User: How does this antibody Fv sit on its target, the bacterial medium/long-chain acyl-CoA thioesterase YigI?

Target sequence: MDIVSRVQESFDRQTFLKSMGARLDTVEEGKVSIYLEKNENLTQQTGFLHAGVTTSIADSAAGYAALTMLPEGCEVLSIEFKVNLLRPAASDRFLATGRVIKAGKQVSVVEADVVDLDSGKQVLQFQGTMIAVNP

Starting design: VH: QVQLVQSGAEVKKPGASVKVSCKASGYTFTDYLMHWVRQAPGQGLEWMGRIDAEDGNTKYAPRLQDRVTMTRDTSTSTVYMELSSLRSEDTAVYYCARRDVDSPDPFDVWGQGTTVTVSS VL: DVVMTQSPLSLPVTLGQPASISCKSSQSLQLSNGINYLNWFQQRPGQSPRRLIYKGSNRDSGVPDRFSGSGSGTDFTLKISRVEAEDVGVYYCMQNLQLPFTFGQGTRLEIK

Structure prediction before any mutation:
């Protein structure tokens, strides 16, 4: 099964991402992006997209980027991550892009960003560590 | 009180360059993108590109990418658009128009326009 | 590029009568939350464009309520319920879904 189909099948089982309306955008070896449109169910109290939402799509994009570097049948879990919230997520369309920094057999170092597609401004920076889980 | 005031009309020869300024007042300059739109005589509107006033990042229309340069000066709240290798087809009114970085809704305020005439 | 097509290109109207302008896009401008990335601008003779409608149907501040925008996806309409003399000018639709932003050809509204 190619990496695009593998990631898409895993993404389709993500009930949390589905409830947000998130969609896969691109899938390449070591790089995955997730697209999201803001809706009122995803906002914090002043109308911006909730930081948990942008964090979740960044974490998932980074995790899927790591997954593309692993053998078929493996899953990926986040061990730790840090985010910096750089700007309010004030507009309507966002893209998370996850990238592998270092692919190990068991541990991968990853990063991601979330960009406001209307302005081009980055709203979030993510760094993290992922672990491979064999079936 | 929000204003975009552009530089005056220009007459240029083919092959020259023109640099049009757009000075912002009445708002926080670095909170906005500045777009440029031109209109040839009797014609419609053409988007040329935009610059982010905060960091200077630019995006240009592919048709003009090789000839257009946008810059900004945050100390004077001014954006510049330079178009090089001018042709008679570049004769137009050039407008600046702003867009809040935190909103998709474009062009709530426009400059008054700058007529650029490329001599025939 | 997204192609925006307006009709009619010339619209003579009797004062006090309604006017309607169509704008069609070569691809959908609608987001999943129902927002449409479609704007309408008015350009009076000798003036800069002025935004009338954004997000398909929202009137900008200071725009008279005789102006309304409707439609979704690829088909949009600007309506003027009763044309006044000050409404003479050229009307443009514009998509802001993707760069480059693209305009319709314009519709010249004239009083006959």
């Amino acid at each position: 099964m190619d990496i695009v189909s593998r990631v898409q099948e895993s993404f389709d089982r993500q009930t949390f991402l589905k409830s947000m309306g998130a969609r896969l955008d691109t899938v390449e070896e070591g790089k995955v992006s997730i697209y999201l449109e803001k809706n009122e169910n995803l906002t914090q109290q002043t109308g911006f997209l909730h930081a948990g939402v942008t964090t979740s799509i960044a974490d998932s994009a980074a995790g899927y980027a790591a997954l593309t570097m692993l053998p078929e049948g493996c899953e990926v879990l986040s061990i730790e991550f840090k985010v910096n919230l750089l700007r309010p997520a004030a507009s309507d369309r966002f893209l998370a892009t996850g990238r592998v920094i270092k692919a190990g057999k068991q541990v991968s170092v990853v990063e991601a960003d979330v960009v406001d597609l209307d302005s081009g401004k980055q709203v979030l920076q993510f760094q993290g560590t992922m672990i491979a889980v064999n079936p | 009180q929000v204003q975009l005031v552009q530089s005056g009309a220009e007459v240029k020869k083919p092959g020259a360059s023109v640099k049009v300024s757009c000075k912002a007042s009445g708002y926080t300059f670095t909170d906005y993108l500045m777009h440029w739109v031109r209109q040839a005589p009797g014609q419609g509107l053409e988007w040329m590109g935009r610059i982010d006033a905060e960091d200077g990042n630019t995006k240009y229309a592919p048709r003009l990418q090789d000839r257009v340069t946008m810059t900004r000066d945050t100390s004077t709240s001014t954006v510049y658009m330079e178009l090089s290798s001018l042709r008679s087809e570049d004769t137009a009114v050039y407008y600046c128009a702003r867009r809040d970085v935190d909103s998709p809704d474009p062009f709530d305020v426009w400059g008054q326009g700058t007529t650029v005439t490329v001599s025939s | 590029d997204v192609v925006m097509t307006q009709s009619p290109l010339s619209l003579p109207v009797t004062l006090g009568q309604p006017a309607s302008i169509s704008c069609k896009s070569s691809q959908s401008l609608q987001l999943s939350n129902g927002i449409n990335y479609l704007n309408w601008f008015q350009q009076r003779p000798g003036q800069s464009p002025r935004r009338l409608i954004y997000k398909g149907s929202n009137r900008d501040s200071g725009v008279p309520d005789r102006f309304s925008g409707s439609g979704s996806g690829t088909d949009f309409t600007l309506k003027i319920s009763r044309v006044e003399a000050e409404d003479v000018g050229v009307y443009y639709c514009m998509q802001n879904l993707q760069l480059p932003f693209t305009f319709g050809q314009g519709t010249r509204l004239e009083i006959k």

Reply: With each chain numbered sequentially, heavy Asp52, Glu54 and Asp55 in CDR-H2 form salt bridges with target Lys121, while heavy Glu54 and Asp102 pair with target Arg87. CDR-H3 also meets target Asp118, and the light chain's CDR-L1 lies across target Glu37, Asp92 and Arg93. All structures, and all verdicts on whether binding rises, falls or holds, are computed rather than measured. Each variant is compared with the parent, the best design so far.

User: What does light Leu97→Glu do?

Reply: Predicted affinity is about unchanged, so the parent stays. This CDR-L3 residue hydrogen-bonds to target Arg93 through its backbone. Glutamate keeps that bond and adds a salt bridge to the same arginine, but light Tyr37 loses its hydrogen bond to target Asp118. The changes may offset each other, or the bridge may be worth little.

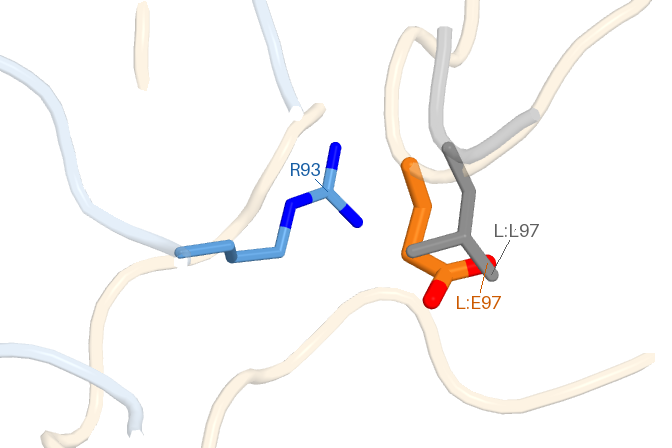
Light Leu97→Glu is shown beside target Arg93, with the old side chain gray, the new one orange and the target blue. Throughout, dashed lines are the polar contacts of just the one model drawn; only those that persist from model to model count as bonds in the text.

User: And light Leu31→Trp?

Reply: This variant is expected to be a far weaker binder and is dropped. In CDR-L1, the leucine rests against target Glu37 and Arg93. With tryptophan there is no reliable model of the complex, so it is only an inference that the large ring does not fit.

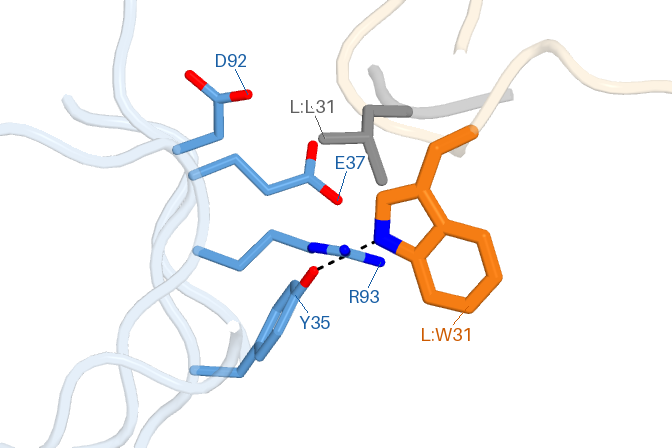
Light Leu31→Trp is shown with target Tyr35, Glu37, Asp92 and Arg93.

User: What about heavy Pro104→Lys?

Reply: Predicted affinity decreases sharply, and proline stays. It sits in CDR-H3 against target Asp118. Lysine might seem a natural partner for that acid, but the variant cannot be placed with confidence. Proline restricts the backbone, so its loss may unsettle the loop.

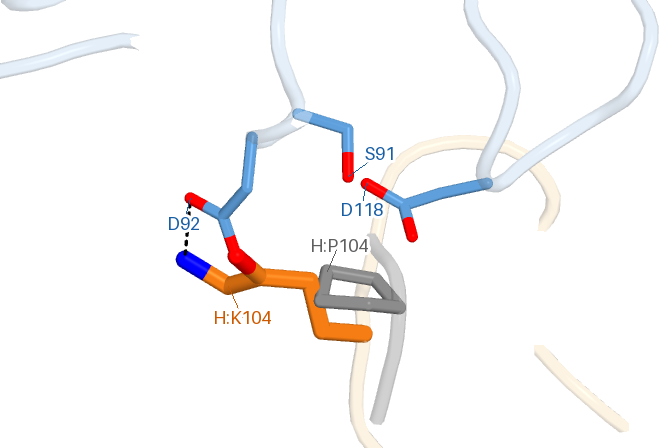
Heavy Pro104→Lys appears with target Ser91, Asp92 and Asp118.

User: How does heavy Glu54→Ile fare?

Reply: It is predicted to bind much more weakly and is set aside. The glutamate bridges target Arg87 and Lys121, which a hydrocarbon side chain cannot do. Losing that charge pairing is a likely cause, though the variant's own contacts are uncertain.

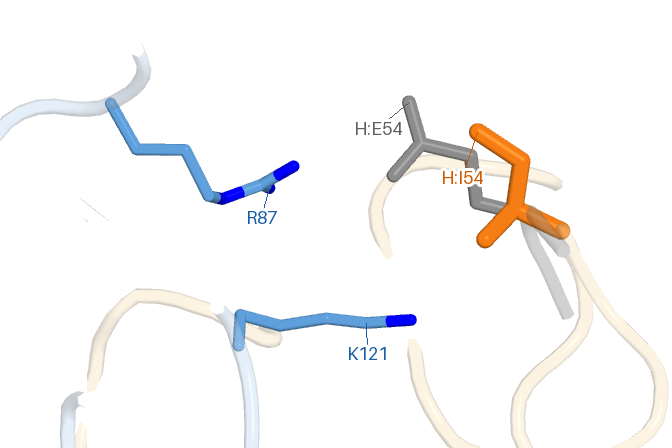
Heavy Glu54→Ile is drawn with target Arg87 and Lys121.

User: What happens with light Ser32→Tyr?

Reply: The swap is predicted to improve binding, and this variant becomes the parent. The CDR-L1 serine hydrogen-bonds to target Glu37 through both side chain and backbone. Tyrosine keeps the backbone bond and lies against target Arg23, Tyr35 and Glu37, suggesting that a broad ring suits this strand surface.

Nearby, light Asn33 gains packing and a backbone hydrogen bond with target Glu37, and light Lys55 gains a salt bridge to target Asp92. Light Leu31 loses contact with target Arg93.

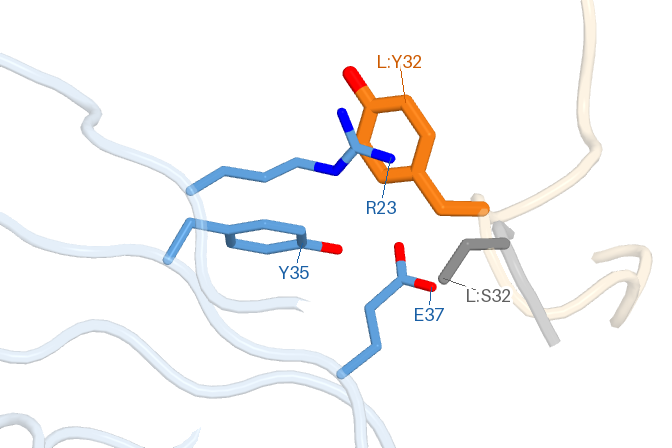
Light Ser32→Tyr is shown with target Arg23, Tyr35 and Glu37.

User: And heavy Pro104→Tyr?

Reply: This variant is far inferior by the score, so the parent stands. Proline's contact with target Asp118 gives way to no dependable arrangement. Since lysine and tyrosine both fare badly, the position probably needs proline's compactness or its hold on the backbone.

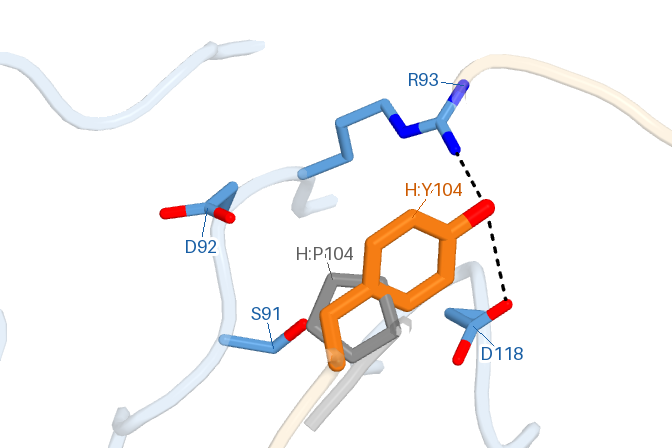
Heavy Pro104→Tyr appears with target Ser91, Asp92, Arg93 and Asp118.

User: What about heavy Glu54→Asp together with light Tyr32→Lys?

Reply: The pair is predicted to impair binding severely, and neither swap is kept. No trustworthy structure emerges. Aspartate retains the charge but may be too short to span target Arg87 and Lys121, while lysine gives up the ring lying on target Arg23, Tyr35 and Glu37. Either or both could be responsible.

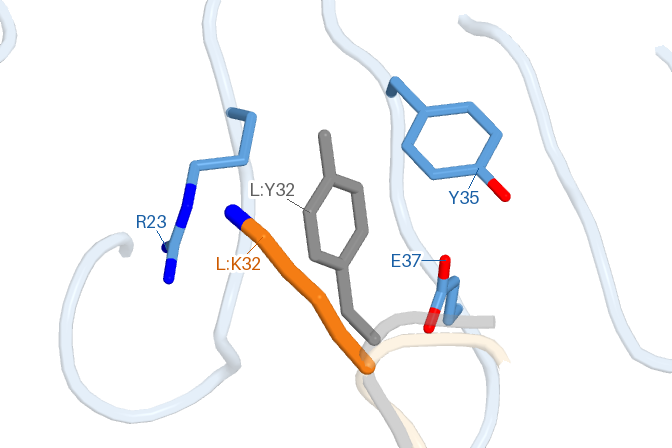
Light Tyr32→Lys is drawn with target Arg23, Tyr35 and Glu37.

User: How about heavy Asp55→Thr with light Lys55→Asp?

Reply: Predicted affinity decreases greatly, leaving the parent in place. Threonine removes the charge that heavy Asp55 offers target Lys121. In CDR-L2, light Lys55 pairs with target Asp92, and an aspartate there could repel it. Without a reliable complex or separate variants, the blame cannot be divided.

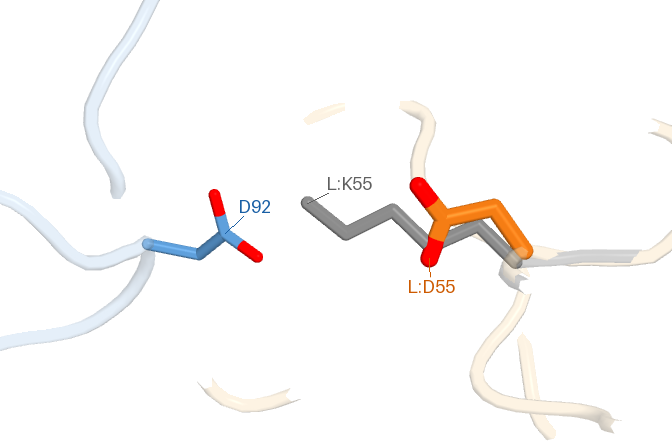
Light Lys55→Asp is shown near target Asp92, with the variant laid onto the parent's pose.

User: What does light Leu31→Arg do?

Reply: It is expected to be a weaker binder, so leucine stays. Arginine keeps leucine's packing against target Glu37 and adds a salt bridge to it, but light Tyr37 loses both its hydrogen bond and its packing with target Asp118. The longer side chain may disturb its neighbours more than the new bridge can repay.

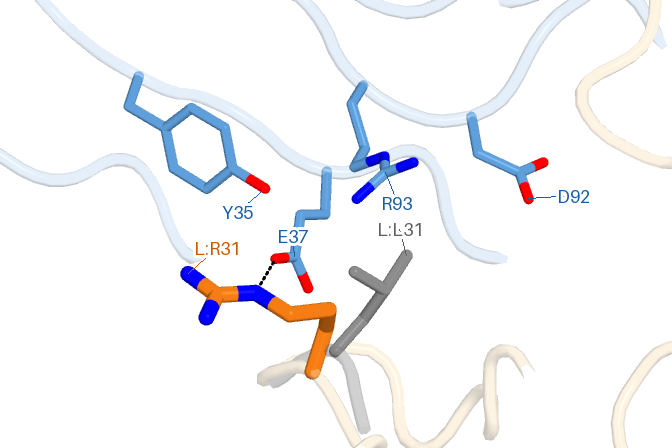
Light Leu31→Arg appears with target Tyr35, Glu37, Asp92 and Arg93.

User: And heavy Asp105→Val?

Reply: This variant is predicted to bind more tightly and becomes the parent. Neither residue at this CDR-H3 position touches the target consistently, so contacts do not explain the gain. Valine might influence the loop's shape, or removing a negative charge might help near an acidic patch of the target.

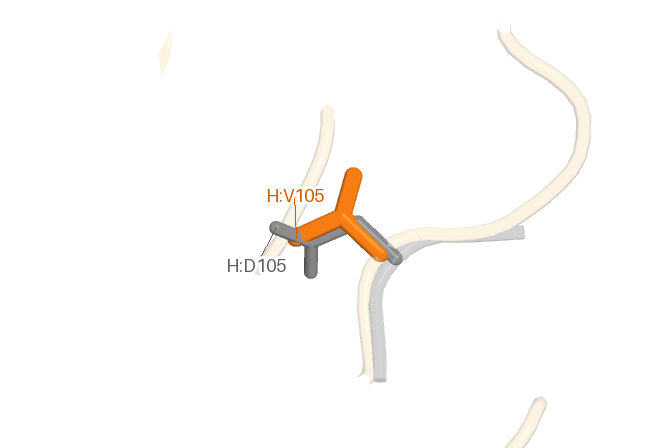
Heavy Asp105→Val is shown with no target residue close enough to draw.

User: What happens with heavy Asp52→Asn plus light Tyr32→Arg?

Reply: Together they are predicted to impair binding greatly, and both are discarded. The variant has no convincing placement. Asparagine cannot keep the salt bridge to target Lys121, and arginine replaces the aromatic ring with a positive charge near target Arg23. Both are plausible costs, but neither is isolated.

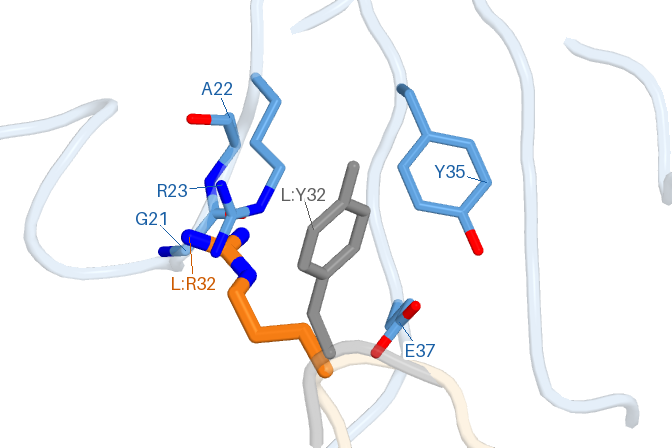
Light Tyr32→Arg is overlaid on the parent's pose with target Gly21, Ala22, Arg23, Tyr35 and Glu37.

User: What does the reversal, light Tyr32→Ser, do?

Reply: Predicted affinity decreases, and tyrosine is retained. Serine recovers its side-chain hydrogen bond to target Glu37 but gives up the packing across target Arg23, Tyr35 and Glu37. Light Asn33 also loses its backbone bond to that glutamate. The ring seems to offer more than the small polar contact.

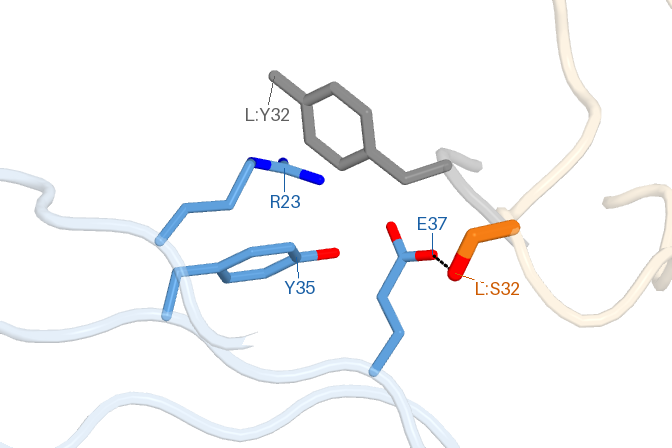
Light Tyr32→Ser is drawn with target Arg23, Tyr35 and Glu37.

User: How about heavy Arg99→Gln with heavy Asp102→Tyr?

Reply: Predicted affinity increases, and both CDR-H3 swaps enter the parent. Glutamine keeps arginine's hydrogen bond to the backbone of target Asp118, though not its packing on that residue. Tyrosine trades aspartate's salt bridge with target Arg87 for contact with target Pro88 and Ala90, nonpolar loop residues that could suit a ring.

Light Tyr37 also shifts a hydrogen bond from target Asp92 to target Arg93, and heavy Asp55 loses its bridge to target Lys121. The gain comes despite lost salt bridges, and neither swap can be credited alone.

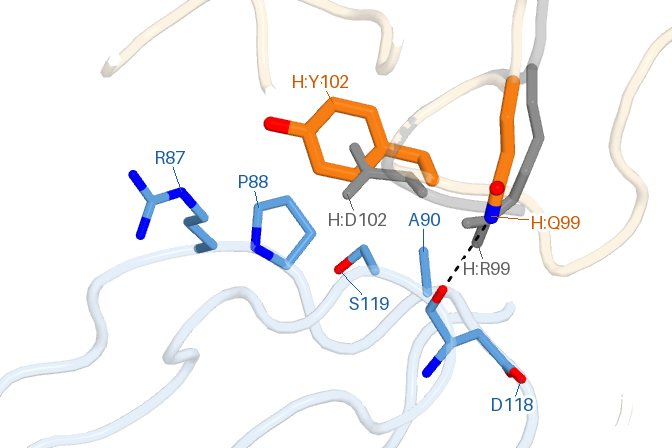
Heavy Arg99→Gln and Asp102→Tyr appear with target Arg87, Pro88, Ala90, Asp118 and Ser119.

User: And light Tyr32→Ser on this parent?

Reply: It is again predicted to bind more weakly, so tyrosine stays. Serine once more exchanges the ring's packing for a hydrogen bond to target Glu37. Light Asn33 loses its backbone bond and packing there, and heavy Pro104 loses a contact it has by now with target Asp92. The ring may help seat the wider interface.

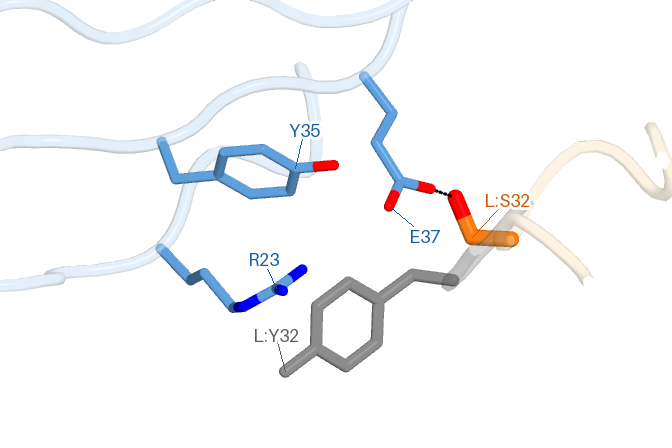
Light Tyr32→Ser is shown beside target Arg23, Tyr35 and Glu37.

User: What about light Tyr32→His with light Leu97→Glu?

Reply: The variant is about level by the score, and the parent stands. Histidine keeps the backbone bond to target Glu37 and both packs against and hydrogen-bonds to target Arg23 and Glu37, but lacks the contact with target Tyr35. Glutamate adds a salt bridge to target Arg93.

Light Asn96 gains a backbone bond to that arginine, while light Tyr37 switches its hydrogen bond from it to target Asp92. Histidine may be an adequate substitute ring, although the swaps could be masking each other.

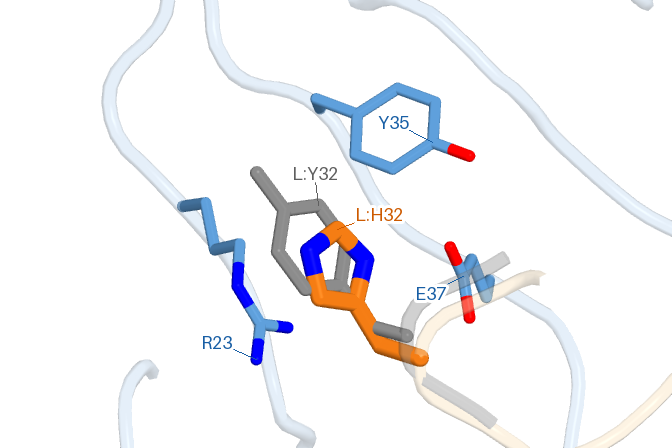
Light Tyr32→His appears with target Arg23, Tyr35 and Glu37.

User: How does light Leu97→Asp fare?

Reply: Predicted binding holds about steady, so leucine remains. Aspartate preserves the backbone bond to target Arg93 and adds a salt bridge, while light Tyr37 again moves its hydrogen bond from that arginine to target Asp92. As with glutamate, the charge pair may barely repay the cost of shedding water.

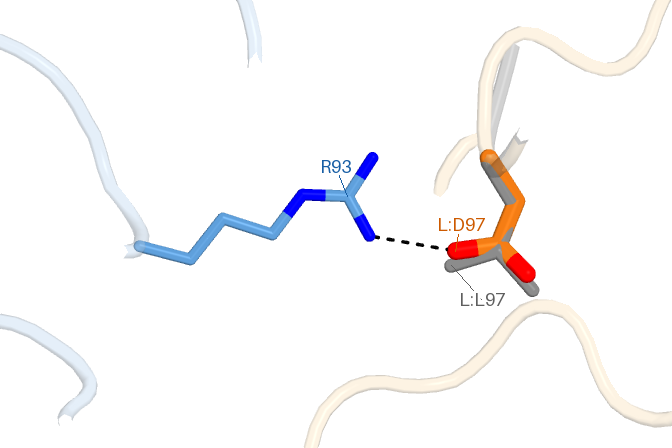
Light Leu97→Asp is drawn beside target Arg93.

User: And heavy Asp55→Phe with light Leu31→Asp?

Reply: This variant is predicted to bind far more weakly, so neither swap is kept. In the parent, heavy Asp55 no longer touches the target consistently, while light Leu31 rests against target Glu37 and, once again, Arg93. Aspartate could lose that packing and repel the glutamate, and phenylalanine adds bulk to CDR-H2 while removing a charge. The modelled complex is too uncertain to support either explanation, and neither swap is tested alone.

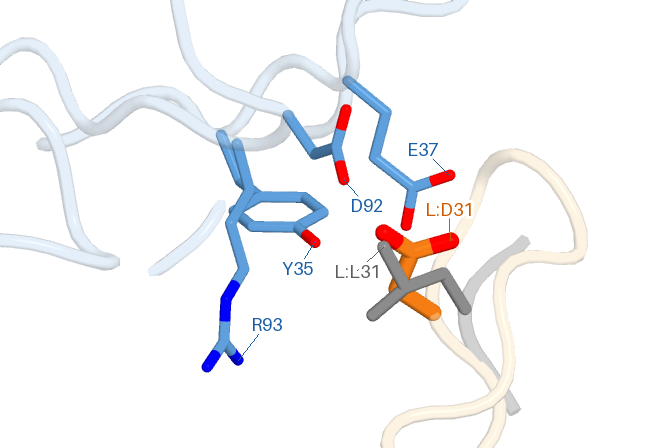
Light Leu31→Asp is laid onto the parent's pose with target Tyr35, Glu37, Asp92 and Arg93.

User: Which design comes out best overall?

Reply: The one carrying light Ser32→Tyr and heavy Arg99→Gln, Asp102→Tyr and Asp105→Val. It is expected to be a far stronger binder than the starting design, with moderate confidence in its modelled interface.

Final design: VH: QVQLVQSGAEVKKPGASVKVSCKASGYTFTDYLMHWVRQAPGQGLEWMGRIDAEDGNTKYAPRLQDRVTMTRDTSTSTVYMELSSLRSEDTAVYYCARQDVYSPVPFDVWGQGTTVTVSS VL: DVVMTQSPLSLPVTLGQPASISCKSSQSLQLYNGINYLNWFQQRPGQSPRRLIYKGSNRDSGVPDRFSGSGSGTDFTLKISRVEAEDVGVYYCMQNLQLPFTFGQGTRLEIK

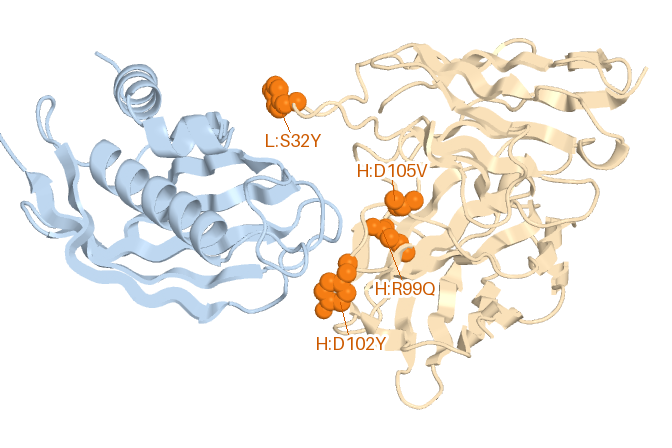
The whole final complex shows the target in pale blue and the binder in pale orange, with side chains that differ from the start as orange spheres.

User: What does this target want from a binder?

Reply: On the light chain, the predictions favor a ring at position 32, with tyrosine covering target Arg23, Tyr35 and Glu37, and leucine beside it at 31. Light Asn33, Tyr37 and Lys55 supply polar contacts to target Glu37, Asp92, Arg93 and Asp118. Light position 97 bonds through its backbone and accepts leucine or either acid.

On the heavy chain, they favor keeping the acids Asp52 and Glu54 facing target Lys121, with the glutamate also reaching target Arg87, though only heavy Glu54 is tested alone. Heavy Pro104 suits the spot by target Asp92 and Asp118. Heavy Gln99 and Tyr102 are favored as a pair, meeting the backbone of target Asp118 and the surface of target Pro88 and Ala90. Heavy Val105 is favored without any lasting contact.

The predictions argue against tryptophan or arginine at light 31, serine at light 32, isoleucine at heavy 54, and lysine or tyrosine at heavy 104. Positive charge at light 32 and an acid at light 31 or 55 are suspect only from paired swaps. Adding a salt bridge does not by itself ensure a predicted gain.